# Nanobody mutations against an AsnC family transcriptional regulator

The target is an AsnC family transcriptional regulator from an Oceanospirillaceae bacterium.

Target sequence: MACVFVQIRCNPGKTYAVADAIYEREIASELFSTSGDYDLLMKLYIPAEEDVGRFINDNLLGIEGISRSLTTLTFKAF

Starting nanobody, numbered sequentially along the chain: QVQLQESGGGLVQAGGSLRLSCAASGSVSDSDFMGWYRQAPGKQREFVAISYIRNRQYAGSVKGRFTISRDNAKNTVYLQMNSLEPEDTAVYYCNVEDDDNQYWGQGTQVTVSA

Predicted starting complex, target first:
Amino acid sequence: MACVFVQIRCNPGKTYAVADAIYEREIASELFSTSGDYDLLMKLYIPAEEDVGRFINDNLLGIEGISRSLTTLTFKAF
Amino acid sequence: QVQLQESGGGLVQAGGSLRLSCAASGSVSDSDFMGWYRQAPGKQREFVAISYIRNRQYAGSVKGRFTISRDNAKNTVYLQMNSLEPEDTAVYYCNVEDDDNQYWGQGTQVTVSA
């Protein structure tokens, strides 16, 4: 399994609704609110040989209130 | 060591449902990956579903039809397969992945007739 982080920027006033949708979909192992340019950070695991972009898009499909996302692949945990 | 035993396979008509179970014996943690793969004759083994804490992922071909669930008290993972199609015919393998190793069951045959 590959570990992936996704930073999510939400439309104004939508952060809790987006976080609730992510939680109810059971798509992340951890979910945090964050400061800065993004509002949420999620950690999830996907099959290593699969298309990361497609998996992330499919997991977020239909969630209202997301304006931007940034996906970060990881290679090694220390 | 982890030993895995799948059950619940069989013959079903298209549109039908089956529920696979996989019981793990040995040291399995809530923080280990538990999941399902499948292999059709003459094809490579392919990913079906995974469960890790609240992280659940599905292959695109089964998303919306299959549901993975997990009972940590019994060290058991389930695969509910609905709206089965002939293309779902395969041997289904249970998988456990920890930090260093993967463990596999012997597989259970699922056959979906037209």

All structures and binding outcomes here are computed predictions, and none is measured.

## Step 1: Tyr52 to Asn and Tyr58 to Met

Both mutations lie in the nanobody's CDR2, where Tyr52 rests against the target's strand residues Ser29 and Tyr45, and Tyr58 grazes target Phe55. The variant ranks far worse than the starting design, which remains the working design. The model cannot place it reliably. Losing the ring beside target Tyr45 may matter, but the mutations' effects cannot be separated.

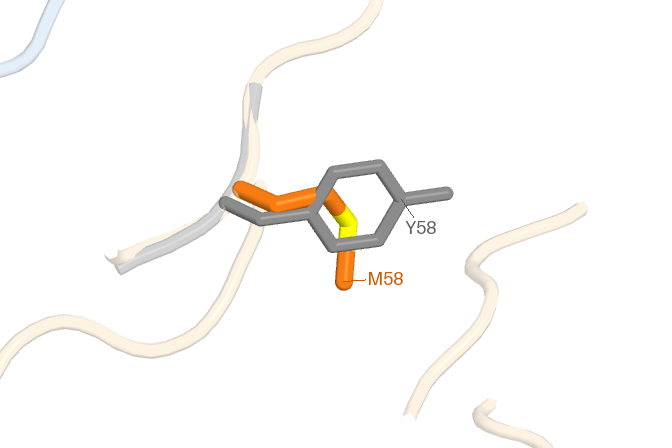
Tyr58 to Met, laid onto the earlier pose, with no target residue near enough to draw; close-ups show old side chains in gray, new ones in orange and target residues in blue. Throughout, dashed lines are the polar contacts of just the one model drawn; a bond that most other predictions lack is treated as absent in the text.

## Step 2: Arg54 to Ser

Arg54, in CDR2, lies along target Tyr23 and Glu26, hydrogen bonding to the backbone of the first and forming a salt bridge with the second. With serine, computed binding goes down, and Arg54 stays. Ser54 finds a hydrogen bond to the target's Ala28 backbone but is probably too short to reach the helix carrying Tyr23.

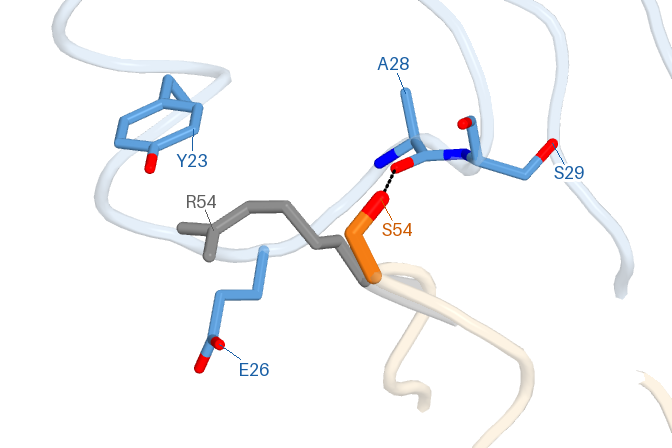
Arg54 to Ser, with target Tyr23, Glu26, Ala28 and Ser29.

## Step 3: Tyr52 to His

This time Tyr52, the neighbor of target Ser29 and Tyr45, changes alone. The variant ranks about the same and is not adopted. His52 keeps a ring against Tyr45 and hydrogen bonds to Ser29 through both backbone and side chain. However, nanobody Asn55 loses its hydrogen bond to the target's Ile27 backbone, which may cancel the gain.

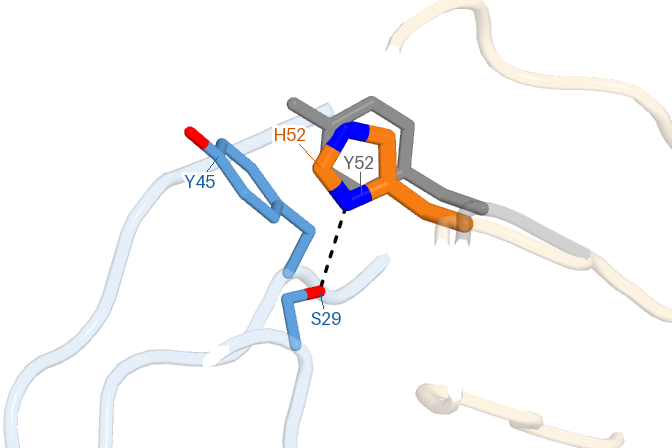
Tyr52 to His, with target Ser29 and Tyr45.

## Step 4: Arg54 to Glu

The mutation reverses the charge of the residue that touches target Tyr23 and pairs with Glu26. By the model, this variant is less likely to bind, and it is dropped. No dependable pose emerges. A carboxylate would plausibly repel Glu26, and it cannot donate arginine's hydrogen bond to the Tyr23 backbone.

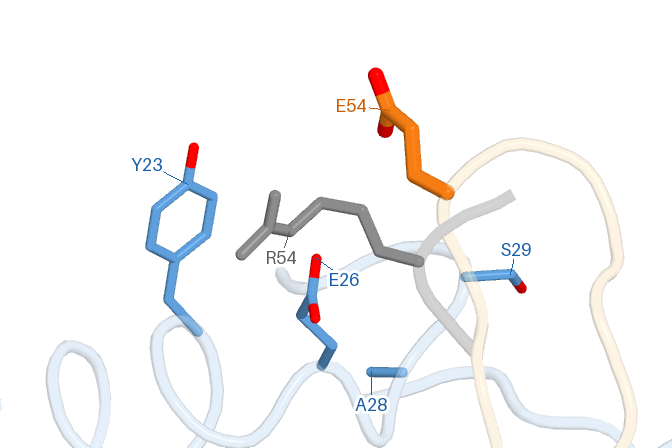
Arg54 to Glu, with target Tyr23, Glu26, Ala28 and Ser29.

## Step 5: Asn55 to Ser

Asn55, in CDR2, hydrogen bonds to the backbones of target Ile27 and Tyr45 and sits against Ser29, Leu44 and Tyr45. The serine variant ranks better and becomes the working design. Ser55 keeps the Ile27 bond and nestles against Ala28 and Ser29, giving up Leu44 and Tyr45. Nanobody Arg54 also loses its salt bridge. Those losses make the gain hard to explain, though a smaller polar side chain may fit this stretch of target backbone more easily.

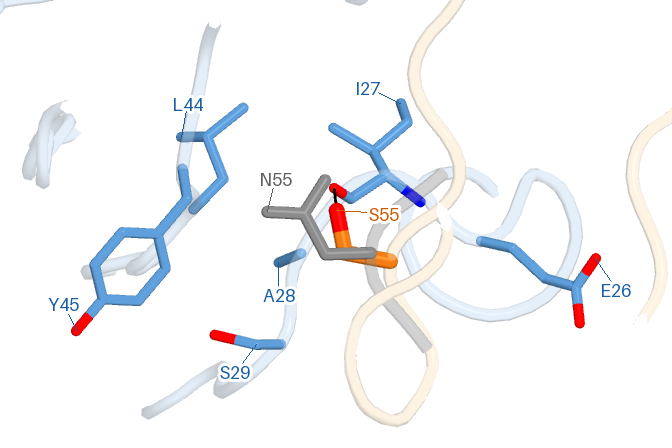
Asn55 to Ser, with target Glu26 through Ser29, Leu44 and Tyr45.

## Step 6: Phe33 to Leu and Ile53 to Leu

Phe33, in CDR1, leans on target Met1 and Tyr45, while Ile53, in CDR2, meets target Ser29. Computed binding goes up, and both leucines are carried forward. Each keeps its predecessor's partners, while nanobody Lys63 loses a hydrogen bond to the target's Asp58 backbone. The contacts do not explain the improvement. A better hydrophobic fit is possible, but neither mutation can be credited alone.

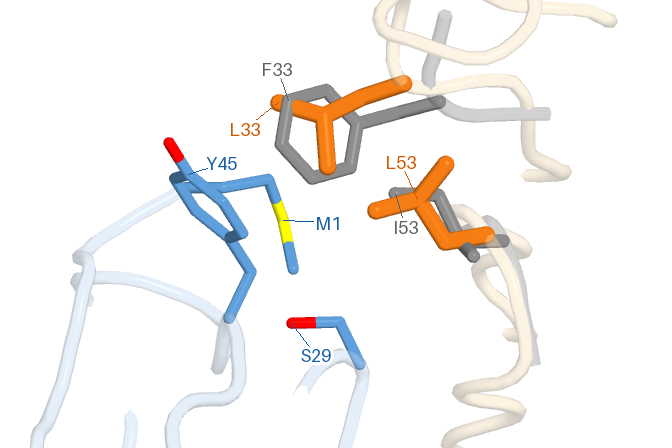
Phe33 to Leu and Ile53 to Leu, with target Met1, Ser29 and Tyr45.

## Step 7: Leu33 to Thr

Leu33 spans target Met1 and Tyr45. Threonine ranks worse, so leucine remains. Thr33 only brushes Met1 and no longer reaches Tyr45, suggesting that this short, branched side chain leaves the patch uncovered.

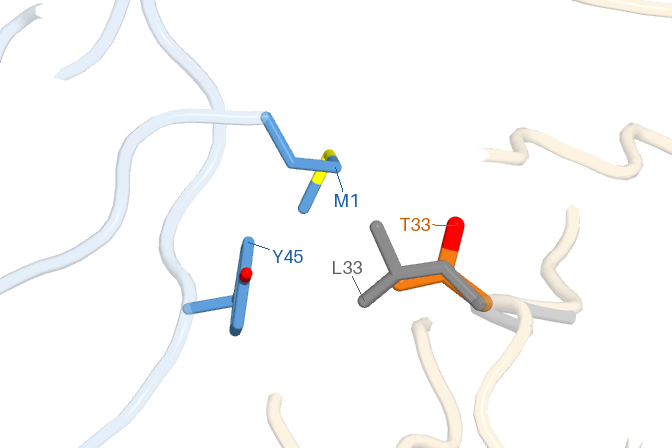
Leu33 to Thr, with target Met1 and Tyr45.

## Step 8: Ile50 to Pro and Tyr52 to Arg

In CDR2, Ile50 contacts target Met1, and Tyr52 contacts target Ser29 and Tyr45. Computed binding falls sharply, and the pair is discarded. The model settles on no convincing complex. Proline could distort the nanobody strand leading into the loop, and arginine replaces a ring with a flexible, charged chain; either might be responsible.

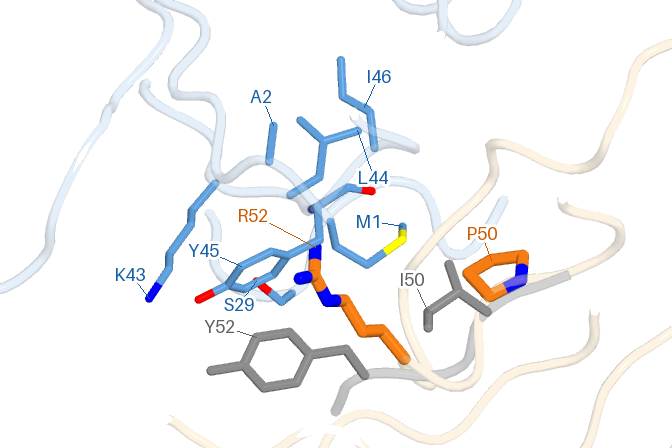
Ile50 to Pro and Tyr52 to Arg, laid onto the earlier pose, with target Met1, Ala2, Ser29 and Lys43 through Ile46.

## Step 9: Ser55 to Asn

Ser55 hydrogen bonds to the target's Ile27 backbone and touches Ala28 and Ser29; the mutation restores the starting residue. The result ranks far worse, and serine stays. Asn55 regains the target's Tyr45 backbone and Leu44, Arg54 recovers its salt bridge, and the nanobody's framework Phe47 reaches target Met1. These added contacts do not account for the drop, but it agrees with step 5 in favoring serine.

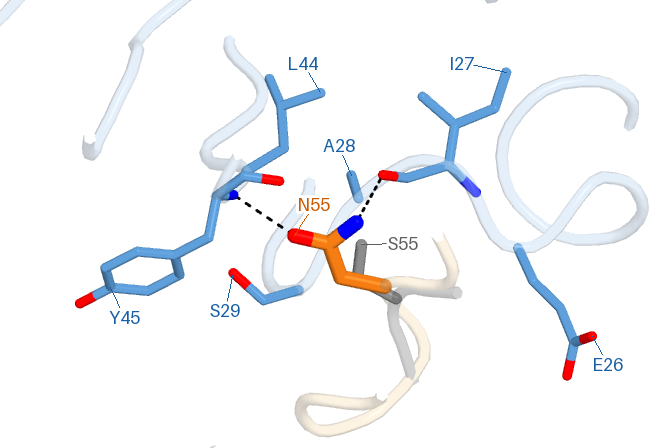
Ser55 to Asn, with target Glu26 through Ser29, Leu44 and Tyr45.

## Step 10: Ile50 to Leu and Ser55 to Gly

Ile50 sits against target Met1, and Ser55 holds the target loop at Ile27. The model finds the variant less likely to bind, so neither mutation is kept. Leu50 still meets Met1, but Gly55 merely skims Glu26 through Ala28. Nanobody Tyr37 and Phe47 gain Met1, and Tyr52 bonds to the Ile27 backbone, while Leu53, Arg54 and Arg56 lose packing against Ser29, Tyr23 and Glu26, respectively. Removing the serine hydroxyl may let CDR2 shift, although Leu50 could contribute.

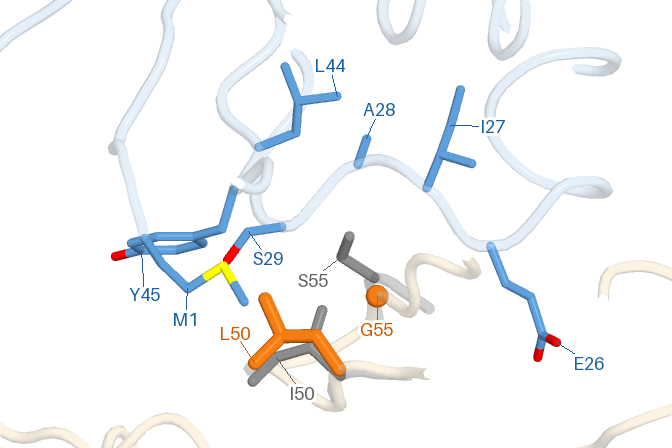
Ile50 to Leu and Ser55 to Gly, with target Met1, Glu26 through Ser29, Leu44 and Tyr45.

## Step 11: Asp99 to Glu

Asp99, in CDR3, has no consistent contact with the target. Computed binding is essentially unchanged, and Asp99 is retained. Glu99 finds no lasting partner either, so lengthening this acid probably leaves the interface alone.

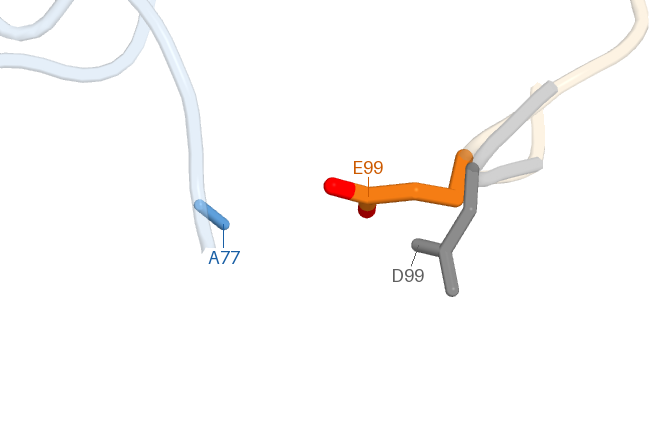
Asp99 to Glu, with target Ala77.

## Step 12: Leu53 to Ile and Gln57 to Phe

Leu53 touches target Ser29. Gln57, also in CDR2, hydrogen bonds to the target's Ile27 backbone and Asn59 and lies against its helical Phe55. Together the mutations rank far worse and are set aside. The prediction yields no trustworthy pose. Since earlier designs dock with Ile53, suspicion falls on the bulky phenylalanine, which lacks glutamine's hydrogen-bonding amide, but its effect is not isolated.

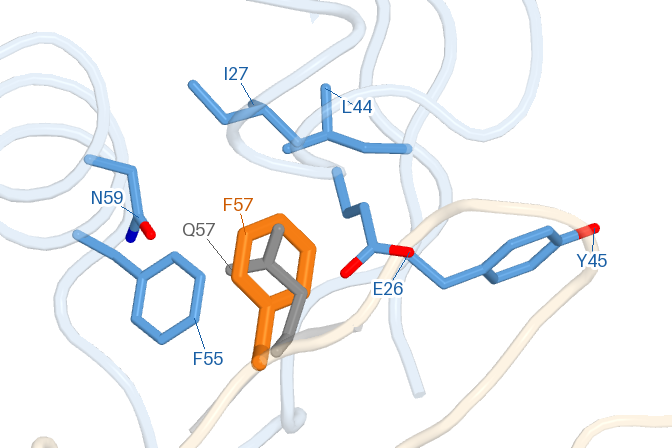
Gln57 to Phe, with target Glu26, Ile27, Leu44, Tyr45, Phe55 and Asn59.

## Step 13: Leu33 to Lys

A charged residue replaces the leucine covering target Met1 and Tyr45. The variant is about as likely to bind, by the model, and the working design keeps Leu33. Lys33 touches the same partners, probably through its long hydrocarbon stem. Alongside the threonine result, this suggests that reach matters more here than being uncharged.

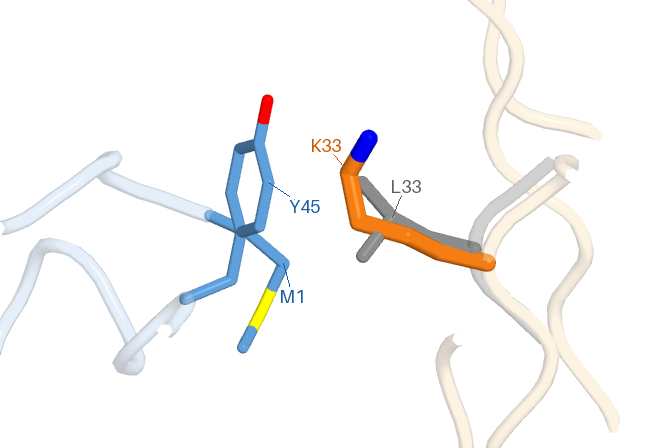
Leu33 to Lys, with target Met1 and Tyr45.

## Step 14: Arg54 to Met and Ser55 to Pro

Arg54 lies against target Tyr23 and bonds to its backbone, while Ser55 bonds to the backbone of target Ile27. Computed binding goes down steeply, and both original residues stay. The variant has no reliable docked position. Neither new side chain can donate those hydrogen bonds, and proline may also bend CDR2, so the cause could lie at either site.

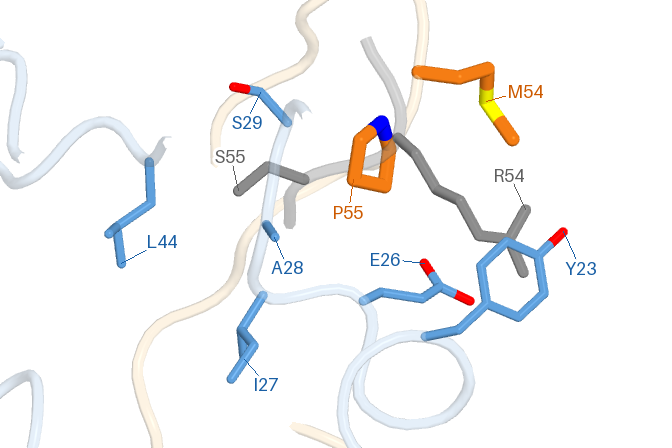
Arg54 to Met and Ser55 to Pro, with target Tyr23, Glu26 through Ser29 and Leu44.

## Step 15: Tyr52 to His

Tyr52 still rests against target Ser29 and Tyr45, but the working design now carries Leu33, Leu53 and Ser55. Histidine ranks better here and is adopted. As in step 3, it keeps Tyr45 and adds hydrogen bonding to Ser29. This time position 55 keeps its Ile27 bond, and nanobody Phe47 gains target Met1. The value of histidine thus appears to depend on its neighbors, perhaps especially Ser55.

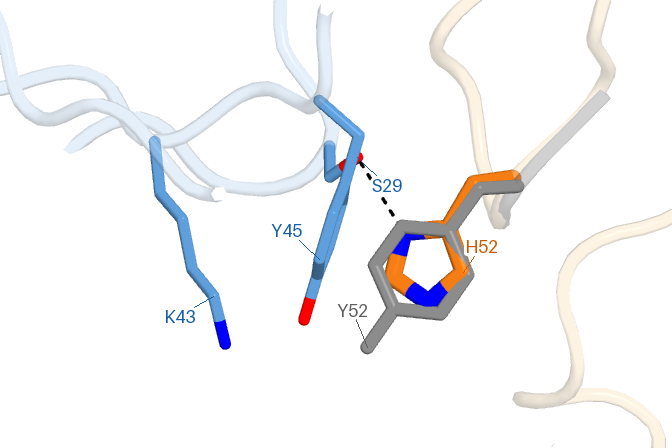
Tyr52 to His, with target Ser29, Lys43 and Tyr45.

## Step 16: Arg54 to Gln

Arg54 now lies along target Tyr23 and Glu26 and bonds to the Tyr23 backbone, without a salt bridge. With glutamine, the model rates binding less likely, and arginine is kept. Gln54 makes only glancing contact with Tyr23, Glu26, Ala28 and Ser29, though nanobody Leu53 picks up target Glu30. Like serine and glutamate, glutamine probably lacks the reach to hold Tyr23.

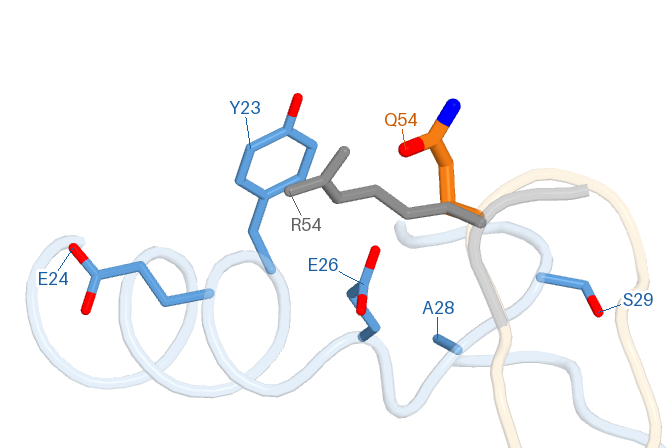
Arg54 to Gln, with target Tyr23, Glu24, Glu26, Ala28 and Ser29.

## The resulting design

The best design is the one from step 15, combining Phe33 to Leu, Tyr52 to His, Ile53 to Leu and Asn55 to Ser. It ranks far better than the start, and its interface is predicted with confidence.

Final nanobody sequence: QVQLQESGGGLVQAGGSLRLSCAASGSVSDSDLMGWYRQAPGKQREFVAISHLRSRQYAGSVKGRFTISRDNAKNTVYLQMNSLEPEDTAVYYCNVEDDDNQYWGQGTQVTVSA

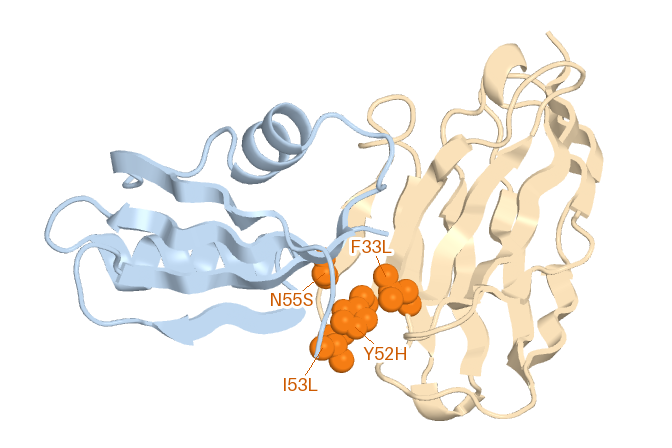
The final complex, with the target in pale blue, the nanobody in pale orange and the side chains that differ from the start as orange spheres.

## What this target wants from a binder

The predictions favor an interface carried mainly by CDR2, running along the target from Tyr23 to Ser29 and hydrogen bonding largely to its backbone. They prefer a small polar ring, histidine, at nanobody position 52 once its neighbors suit it, a long arginine at 54 reaching Tyr23, and a compact serine at 55 bonding to Ile27. Leu53 covers target Ser29, Arg56 pairs backbones with Glu26, and the polar Gln57 links Ile27 to Asn59.

Around target Met1, the model favors nonpolar cover from nanobody Leu33, Phe47 and Ile50, with Glu97 bonding to the backbone. Position 33 appears to need enough length to reach Tyr45 too.

The predictions argue against threonine at 33, shorter or acidic residues at 54, and asparagine at 55. Proline at 50 or 55, glycine at 55, asparagine or arginine at 52, and phenylalanine at 57 also warrant caution, though each fares poorly only as part of a pair. Extra contacts, even a salt bridge to Glu26, do not by themselves raise predicted binding.